# An antibody Fv against a putative DNA repair protein

The starting design is an antibody Fv whose loops sit across a helix and neighbouring strands of the target, a putative DNA repair protein from Pseudobdellovibrio exovorus. All structures and binding changes here are computational predictions, unconfirmed by measurement.

Target: MSISPCASFYFLLLRHLFQKSNESFWVIYLDSALEFIAIQRMATGQPNFCLVKPQKIFKSALLLDAQALVLAHNHPSLNVQPTPADIRMTQQLIKKGHLLQLPILDHIIFTDKNYFSFKENNLI

Starting design: VH: QVQLKESGPGLVAPSQSLSITCTVSGFSLTDYGVNWVRQPPEKGLEWLGMILSEGNTAYNSALKSRLSITKDNSKSQVFLKMNSLQTDDTARYYCAMENDSYELAYWGQGTLVTVSA VL: NIMMTQSPSSLAVSAGEKVTMSCKSSQSLYLALQGKNVLAWYQQKPGQSPKLLIYWASTRYSGVPDRFTGSGSGTDFTLTINSVQTEDLAVYYCHQSLFEPTFGGGTKLEIK

Predicted complex (target, then binder):
Amino acid sequence: MSISPCASFYFLLLRHLFQKSNESFWVIYLDSALEFIAIQRMATGQPNFCLVKPQKIFKSALLLDAQALVLAHNHPSLNVQPTPADIRMTQQLIKKGHLLQLPILDHIIFTDKNYFSFKENNLI
Amino acid sequence: QVQLKESGPGLVAPSQSLSITCTVSGFSLTDYGVNWVRQPPEKGLEWLGMILSEGNTAYNSALKSRLSITKDNSKSQVFLKMNSLQTDDTARYYCAMENDSYELAYWGQGTLVTVSA
Amino acid sequence: NIMMTQSPSSLAVSAGEKVTMSCKSSQSLYLALQGKNVLAWYQQKPGQSPKLLIYWASTRYSGVPDRFTGSGSGTDFTLTINSVQTEDLAVYYCHQSLFEPTFGGGTKLEIK
């Protein structure tokens, strides 16, 4: 029986990617056993602004033969609370993922020192 | 002058809980995370978990159901609790400060915990 | 979890000799976005706590003598001690913290 990773597991990887200057969006791609396949940066923007293209996310998922996704982005401000825009974007990506049978297991907003998990806070 | 020192019970009966206190000096728990690592006698090192400067925790996935790490920033103390101890939990328990590279730069001397009927 | 395999489990050399020990991980530790291998080496002398020697595969920690050299990338890593001193008697552990942290089983270095 496999142990499903929790938000802290993904944060241990993600904190290596923290950038103070720009907001970036990453996707962690998982296989059918929920084991790590890859992490990819999907967008980079200005502080507090980052445009995400769903087609890029799901194209990579199909090419990698991923079975599940974890979303992540950093907040240069050190405030890990999701914005209303973060929540809306996450809901839209979840809907699109369900249509493609690619569940989004969590969305993690992180800094080098802490994180916010949508799953831990009942937003997924 | 970063220092960490573990204080624990020494001897614990099987099925009981372990509580260890790590007292730190020379740095602030609001600036750096603290990790717990154990070493059974004559064996290697096993990471147990950590508490980040902002209070989030991470645990060894195989032990997560038995572990709790908390801290008191004002007392410069980090606490490890482990439930349902068995004899194979006998080990030297260390706390260690995580540096900016997320490596364990400073370690306490460790405290031996023996689980015996 | 990432399995870290060290070899040999022990070795003995004379002071002044060169020592090489191996660490292999079950997954790549190379973080391409940062250009770093998230692999460290720790030294544990008898009766002492571990000490950080090398991080990012090849960067010596402050105060570590330059006879200690780390190398390798991806899944294969090496610690080299170019001229072993008597105080280098220890067990050497590799460690990864890119994922849930794990240690290798250690390589025990003895001085003849």

Numbering is sequential along each chain, and binder residues are marked VH or VL. On the target helix, R15 forms a salt bridge with VH E98, while H16 lies among VH Y102, VL L31, VL V38 and VL L98. The second VH loop rests against the target strand running from K113 to Y115. Each design modifies the best one so far, called the current lead.

## Around target R15 and H16

Changing Y to L at VH position 102 is flagged as possibly neutral for affinity. The tyrosine lies against target R15 and H16 and hydrogen-bonds to the R15 backbone. Leucine keeps the packing without the bond, and VH E54 leaves target K113. Covering this surface may matter more than bonding to it. The starting design remains the current lead.

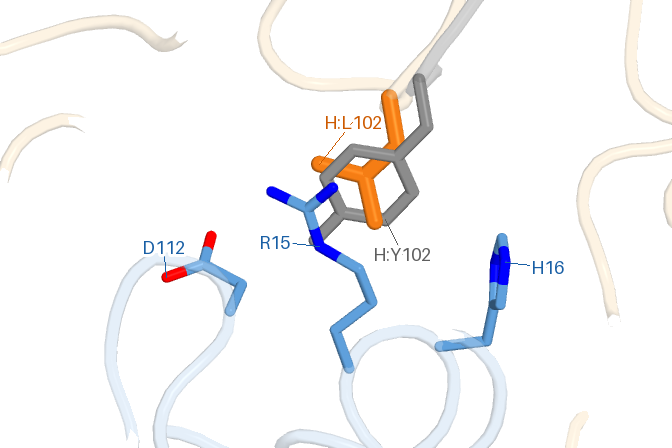
Y to L at VH position 102, with the old side chain gray, the new one orange, and target R15, H16 and D112 blue. Dashes in these pictures mark polar contacts in a single prediction; the description keeps to bonds found in a majority of the models.

The variant with L to F at VL position 31 shows a predicted loss in affinity and is dropped. Leucine touches target H16 and L17. Phenylalanine keeps both and reaches target L13 and I39, while VL Q34 gains contact with H16. These added contacts do not explain the loss.

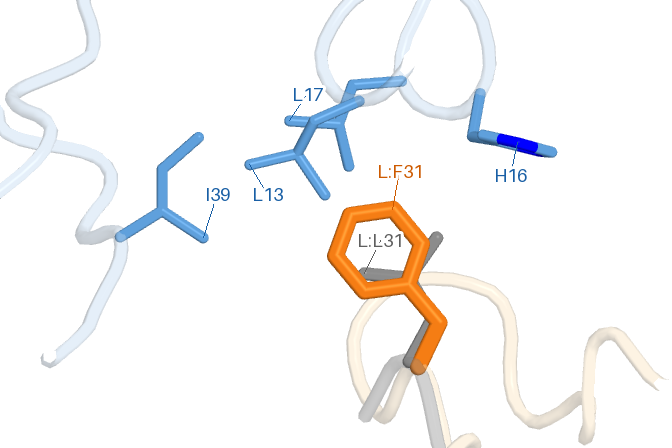
L to F at VL position 31, beside target L13, H16, L17 and I39.

## The target K113 strand and the helix beside it

G to V at VH position 33 is likely an improvement, and this design becomes the current lead. Glycine has no steady contact, whereas valine rests against target K113. Nearby, VH L52 gains target K113 and Y115, and VH S53 forms a backbone-to-backbone hydrogen bond with K113, although VH E54 loses that residue. A small branched side chain plausibly fills space beside the lysine and helps seat the neighbouring loop.

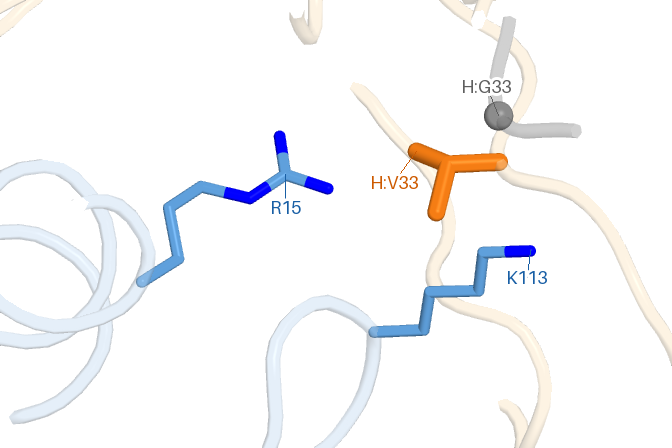
G to V at VH position 33, beside target R15 and K113.

With L to V at VH position 52 and Q to V at VL position 34, the binder is expected to underperform the current lead. The shorter VH residue retains target F11 and K113 but no longer reaches Y115. The VL valine still touches target L17 but cannot make glutamine's hydrogen bond to the H16 backbone. Either loss could outweigh the packing gained elsewhere on target F9 and F11, and neither substitution is kept.

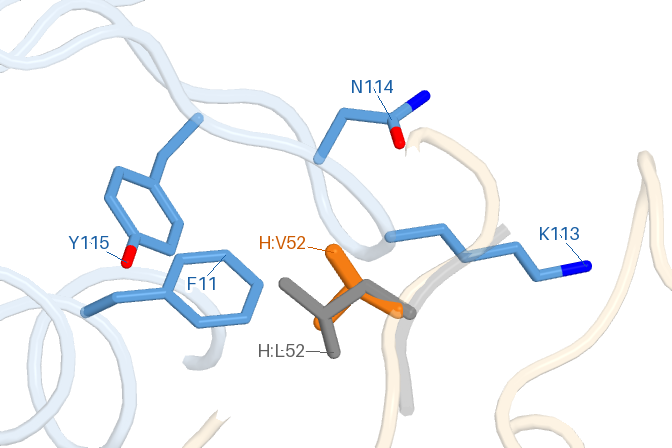
L to V at VH position 52, beside target F11, K113, N114 and Y115.

Introduced together, V to L at VL position 38 and L to S at VL position 98 leave predicted affinity about the same. VL position 38 still meets target H16, while serine only grazes target L12 and L13, where leucine lay against L13. VL F99 gains target F9, but VH Y102 loses its hydrogen bond. These shifts may offset one another, and the current lead stands.

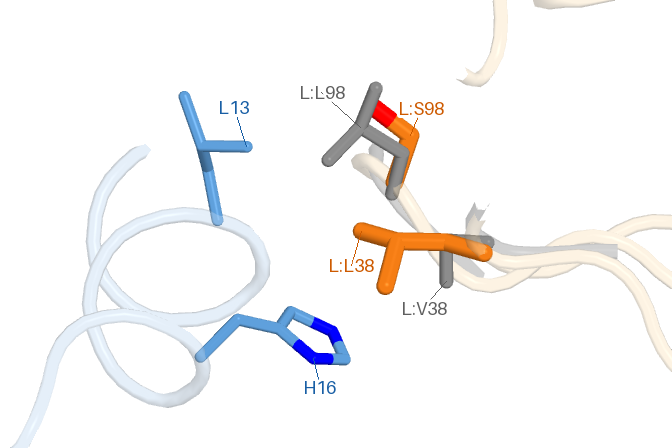
V to L at VL position 38 and L to S at VL position 98, beside target L13 and H16.

Changing N to F at VH position 56 is flagged for a large predicted affinity loss and is discarded. Asparagine hydrogen-bonds to target N114 and the Y115 backbone while resting against Y115. Phenylalanine touches both residues but bonds to neither. Its ring probably covers polar groups without giving them a partner.

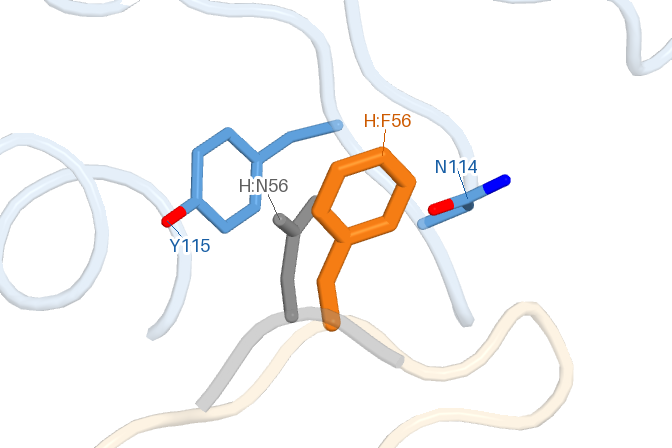
N to F at VH position 56, beside target N114 and Y115.

The variant with S to E at VH position 53 and A to Q at VH position 58 loses computed affinity and is set aside. Glutamate touches target K113 but gives up both of serine's hydrogen bonds to its backbone. Glutamine lies against target S8 and L12, where alanine only brushes S8. The pair cannot be separated, but placing an acid beside a lysine evidently guarantees no gain.

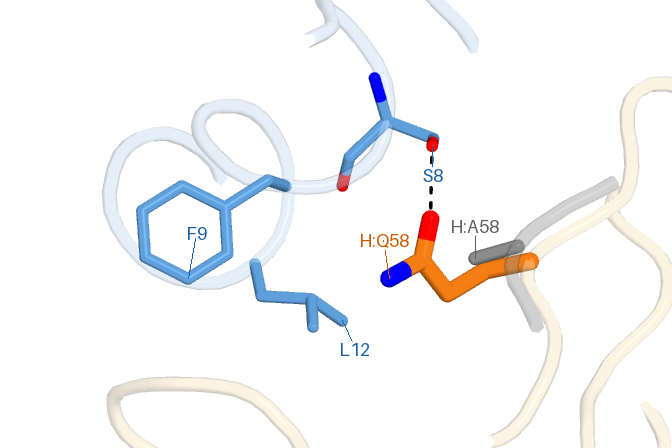
A to Q at VH position 58, beside target S8, F9 and L12.

## Nonpolar patches and the strand backbone

L to F at VH position 52 with Y to F at VH position 102 is likely a wash, so neither is adopted here. VH F52 keeps target F11 and Y115 and trades K113 for L12. VH F102 retains tyrosine's packing without its hydrogen bond. Elsewhere, new contacts with target S8 and F9 may balance the loss of VH V33's packing and of backbone bonds from VH S53 and VL S97.

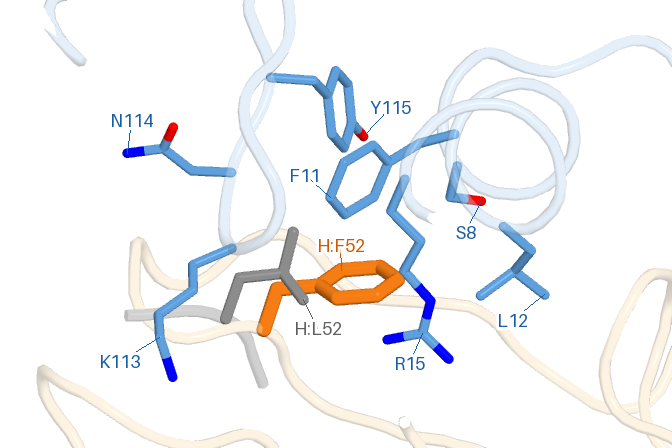
L to F at VH position 52, with target residues including F11, L12, K113 and Y115.

With M to G at VH position 50 and F to Y at VL position 99, the binder is expected to track the current lead closely, and the pair is not kept. Methionine's contact with target L12 disappears, as does phenylalanine's with target F36, and neither replacement finds a steady partner. VH L52 also leaves target K113. The contacts do not explain why this costs so little.

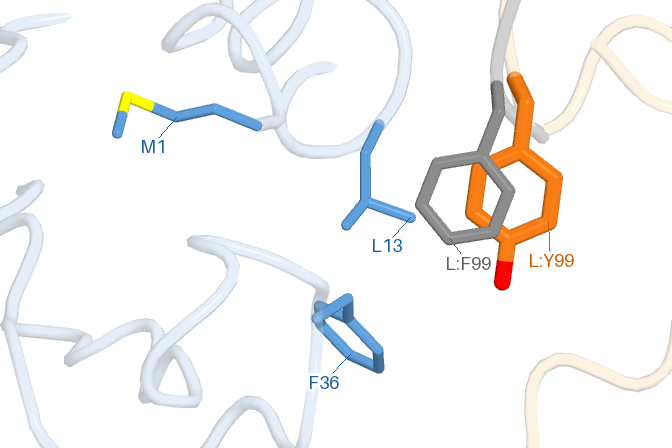
F to Y at VL position 99, with target M1, L13 and F36.

Introduced together, N to G at VH position 56 and L to Y at VL position 31 severely compromise predicted affinity, and both are dropped. Glycine removes the amide that bonds to target N114 and Y115, while tyrosine replaces a leucine lying on target H16 and L17. The modelled complex is too uncertain to assign new contacts. Both positions have already resisted single substitutions, so either could contribute.

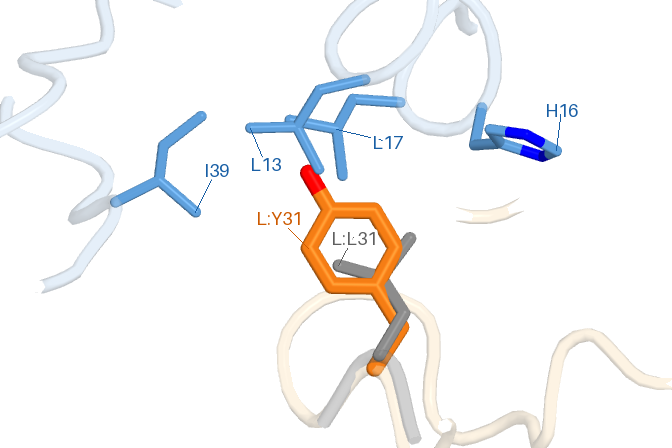
L to Y at VL position 31, with target L13, H16, L17 and I39.

Changing S to W at VH position 53 is flagged for a possible affinity loss, so serine stays. Tryptophan preserves the backbone-to-backbone bond with target K113 and leans on K113 and L78, but the second hydrogen bond to the K113 backbone is gone. A small hydroxyl appears to suit this spot better than a broad ring.

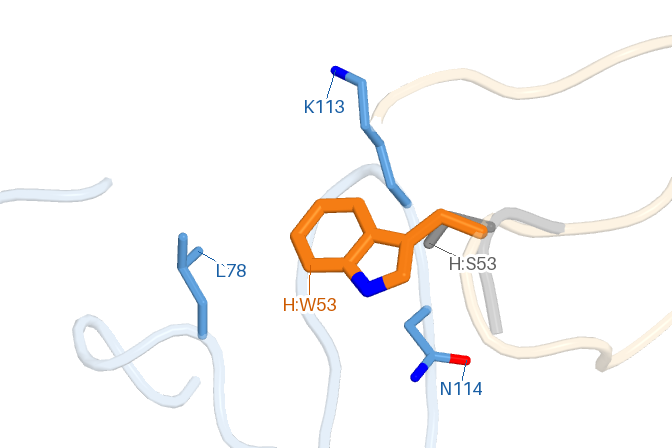
S to W at VH position 53, beside target L78, K113 and N114.

## Target H16 and the rim near W26

The variant with Y to F at VH position 102 and V to Y at VL position 38 gains predicted affinity and becomes the current lead. Phenylalanine stays against target R15, H16 and D112, without tyrosine's bond to the R15 backbone. VL Y38 meets target H16 as valine did, while VL Q34 gains H16 and VL L31 loses H16 and L17. Two aromatic neighbours may enclose the histidine ring more fully, though neither substitution is tested alone.

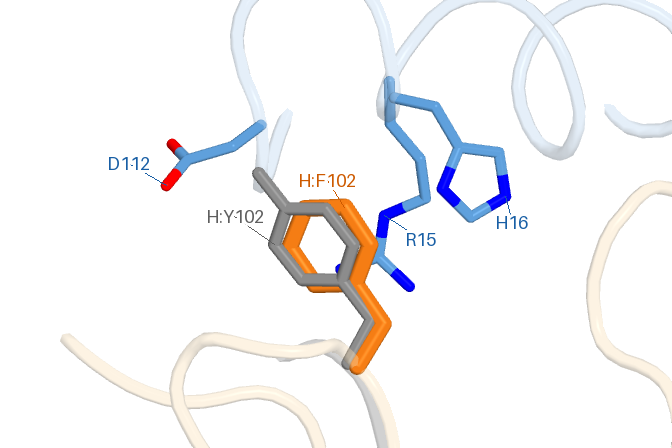
Y to F at VH position 102, beside target R15, H16 and D112.

L to W at VL position 33 is likely to make little difference and is not carried forward. Leucine touches target L17. Tryptophan instead spreads over target W26, Q40 and R41 and hydrogen-bonds to the I39 backbone, while VL L31 regains L17. The wider footprint brings no clear benefit, for reasons the contacts do not reveal.

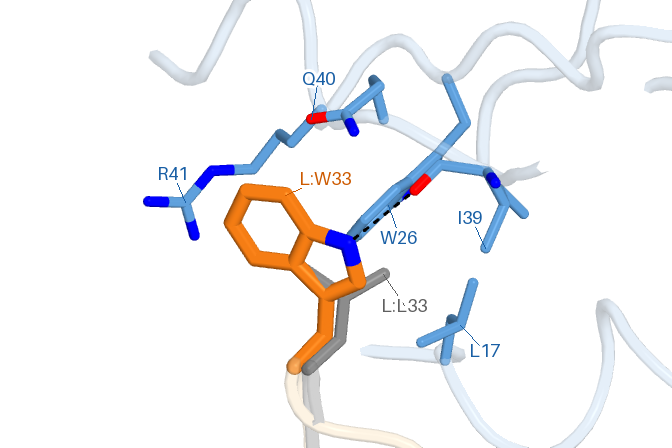
L to W at VL position 33, beside target L17, W26, I39, Q40 and R41.

## The second VH loop and the VL loops

With L to V at VH position 52 and A to K at VH position 58, the binder is expected to fall far below the current lead, and the pair is discarded. Valine keeps target F11 but exchanges K113 and Y115 for N114. Lysine presses against target S8, F9 and L12, a patch alanine only skims, and VL F99 loses target L13 and F36. Shortened reach or a charge on a mostly nonpolar patch could be responsible.

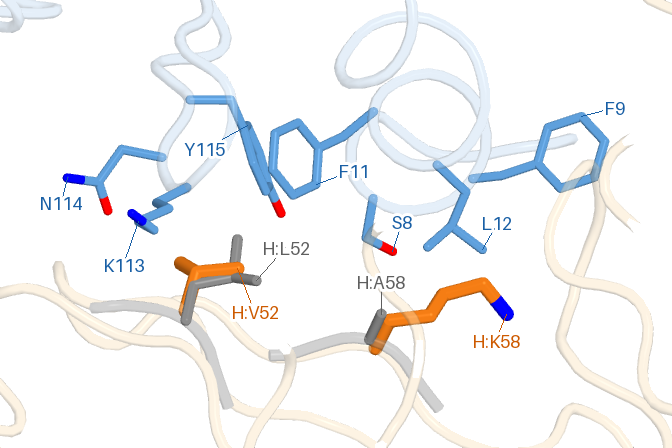
L to V at VH position 52 and A to K at VH position 58, with target residues including F9, F11, L12, K113 and Y115.

Introduced together, S to T at VH position 53 and S to D at VL position 97 improve predicted affinity, and both join the current lead. Threonine keeps serine's two hydrogen bonds to target K113 and adds packing there, plausibly through its methyl group. VL D97 retains the backbone hydrogen bond to target H16, and its charge may suit the region around R15 and H16. The credit belongs to the pair.

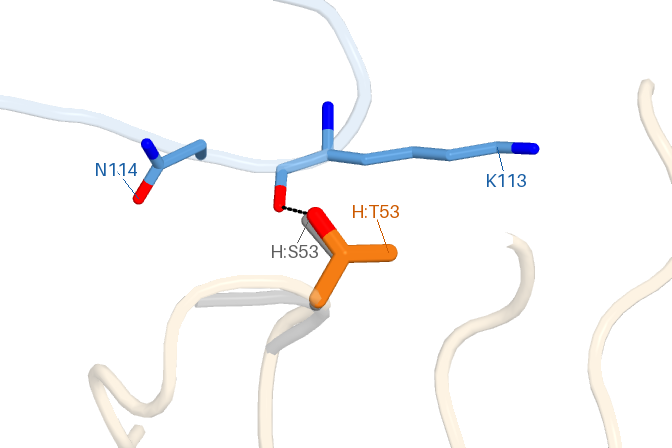
S to T at VH position 53, beside target K113 and N114.

Changing L to I at VL position 31 and P to T at VL position 101 is flagged for a possible affinity loss, and neither is kept. Leucine rests on target L17, whereas isoleucine only grazes L13 and L17. Threonine loses proline's faint contact with target L12, and VL L33 also leaves L17. Altered branching or the loss of proline's rigidity may loosen these loops.

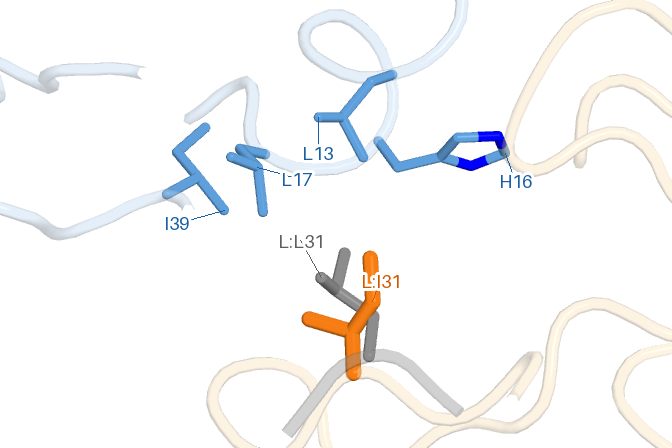
L to I at VL position 31, beside target L13, H16, L17 and I39.

The variant with D to M at VL position 97 shows a computed loss in affinity, so aspartate stays. The backbone bond to target H16 survives, while VL L98 gains H16 and VL F99 loses target L13. The side chain therefore seems to act indirectly, perhaps through charge or loop shape.

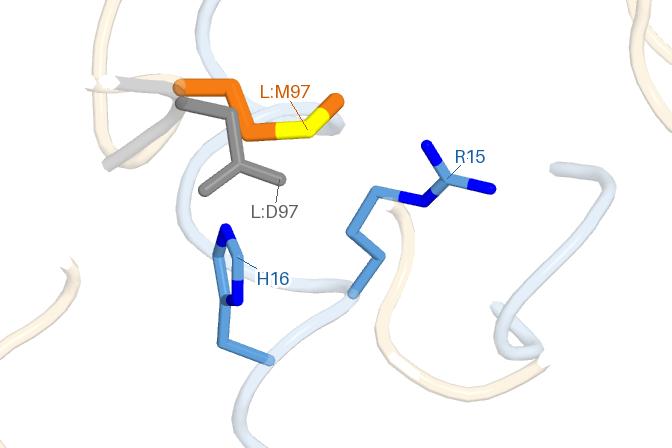
D to M at VL position 97, beside target R15 and H16.

## The whole interface

The best design carries G to V at VH position 33, S to T at VH position 53, Y to F at VH position 102, V to Y at VL position 38 and S to D at VL position 97. It is predicted to bind far better than the start, with a confidently modelled interface.

Final design: VH: QVQLKESGPGLVAPSQSLSITCTVSGFSLTDYVVNWVRQPPEKGLEWLGMILTEGNTAYNSALKSRLSITKDNSKSQVFLKMNSLQTDDTARYYCAMENDSFELAYWGQGTLVTVSA VL: NIMMTQSPSSLAVSAGEKVTMSCKSSQSLYLALQGKNYLAWYQQKPGQSPKLLIYWASTRYSGVPDRFTGSGSGTDFTLTINSVQTEDLAVYYCHQDLFEPTFGGGTKLEIK

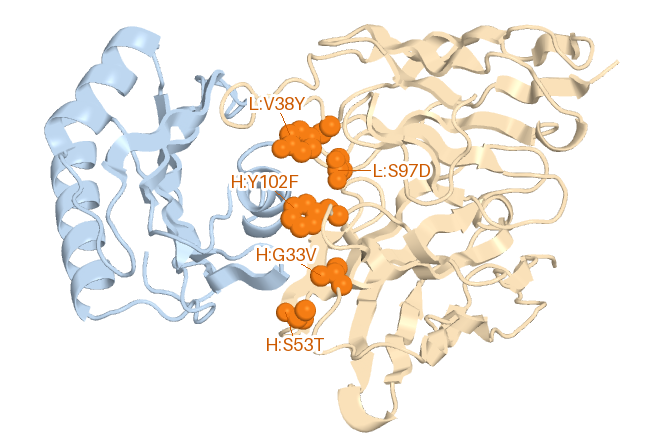
The final complex, with the target pale blue, the binder pale orange and side chains that differ from the start as orange spheres.

Along the target strand from K113 to Y115, the predictions favor compact packing with hydrogen bonds intact. That means valine at VH 33, a small hydroxyl-bearing residue such as threonine at VH 53, asparagine at VH 56, and a hydrophobic side chain with at least leucine's reach at VH 52.

On the target helix, they favor aromatic rings at VH 102 and VL 38 around H16, leucine at VL 31 against L17, and aspartate over methionine at VL 97. The best design also retains VL Q34's bond to the target H16 backbone and the salt bridge from VH E98 to target R15, though that glutamate is never varied.

The predictions argue against bulky aromatics at VH 53, VH 56 and VL 31. On the weaker evidence of paired substitutions, they also disfavor shortening VH 52 or placing long polar side chains at VH 58. Touching more of this target does not by itself improve predicted binding, especially when it costs a hydrogen bond to the strand.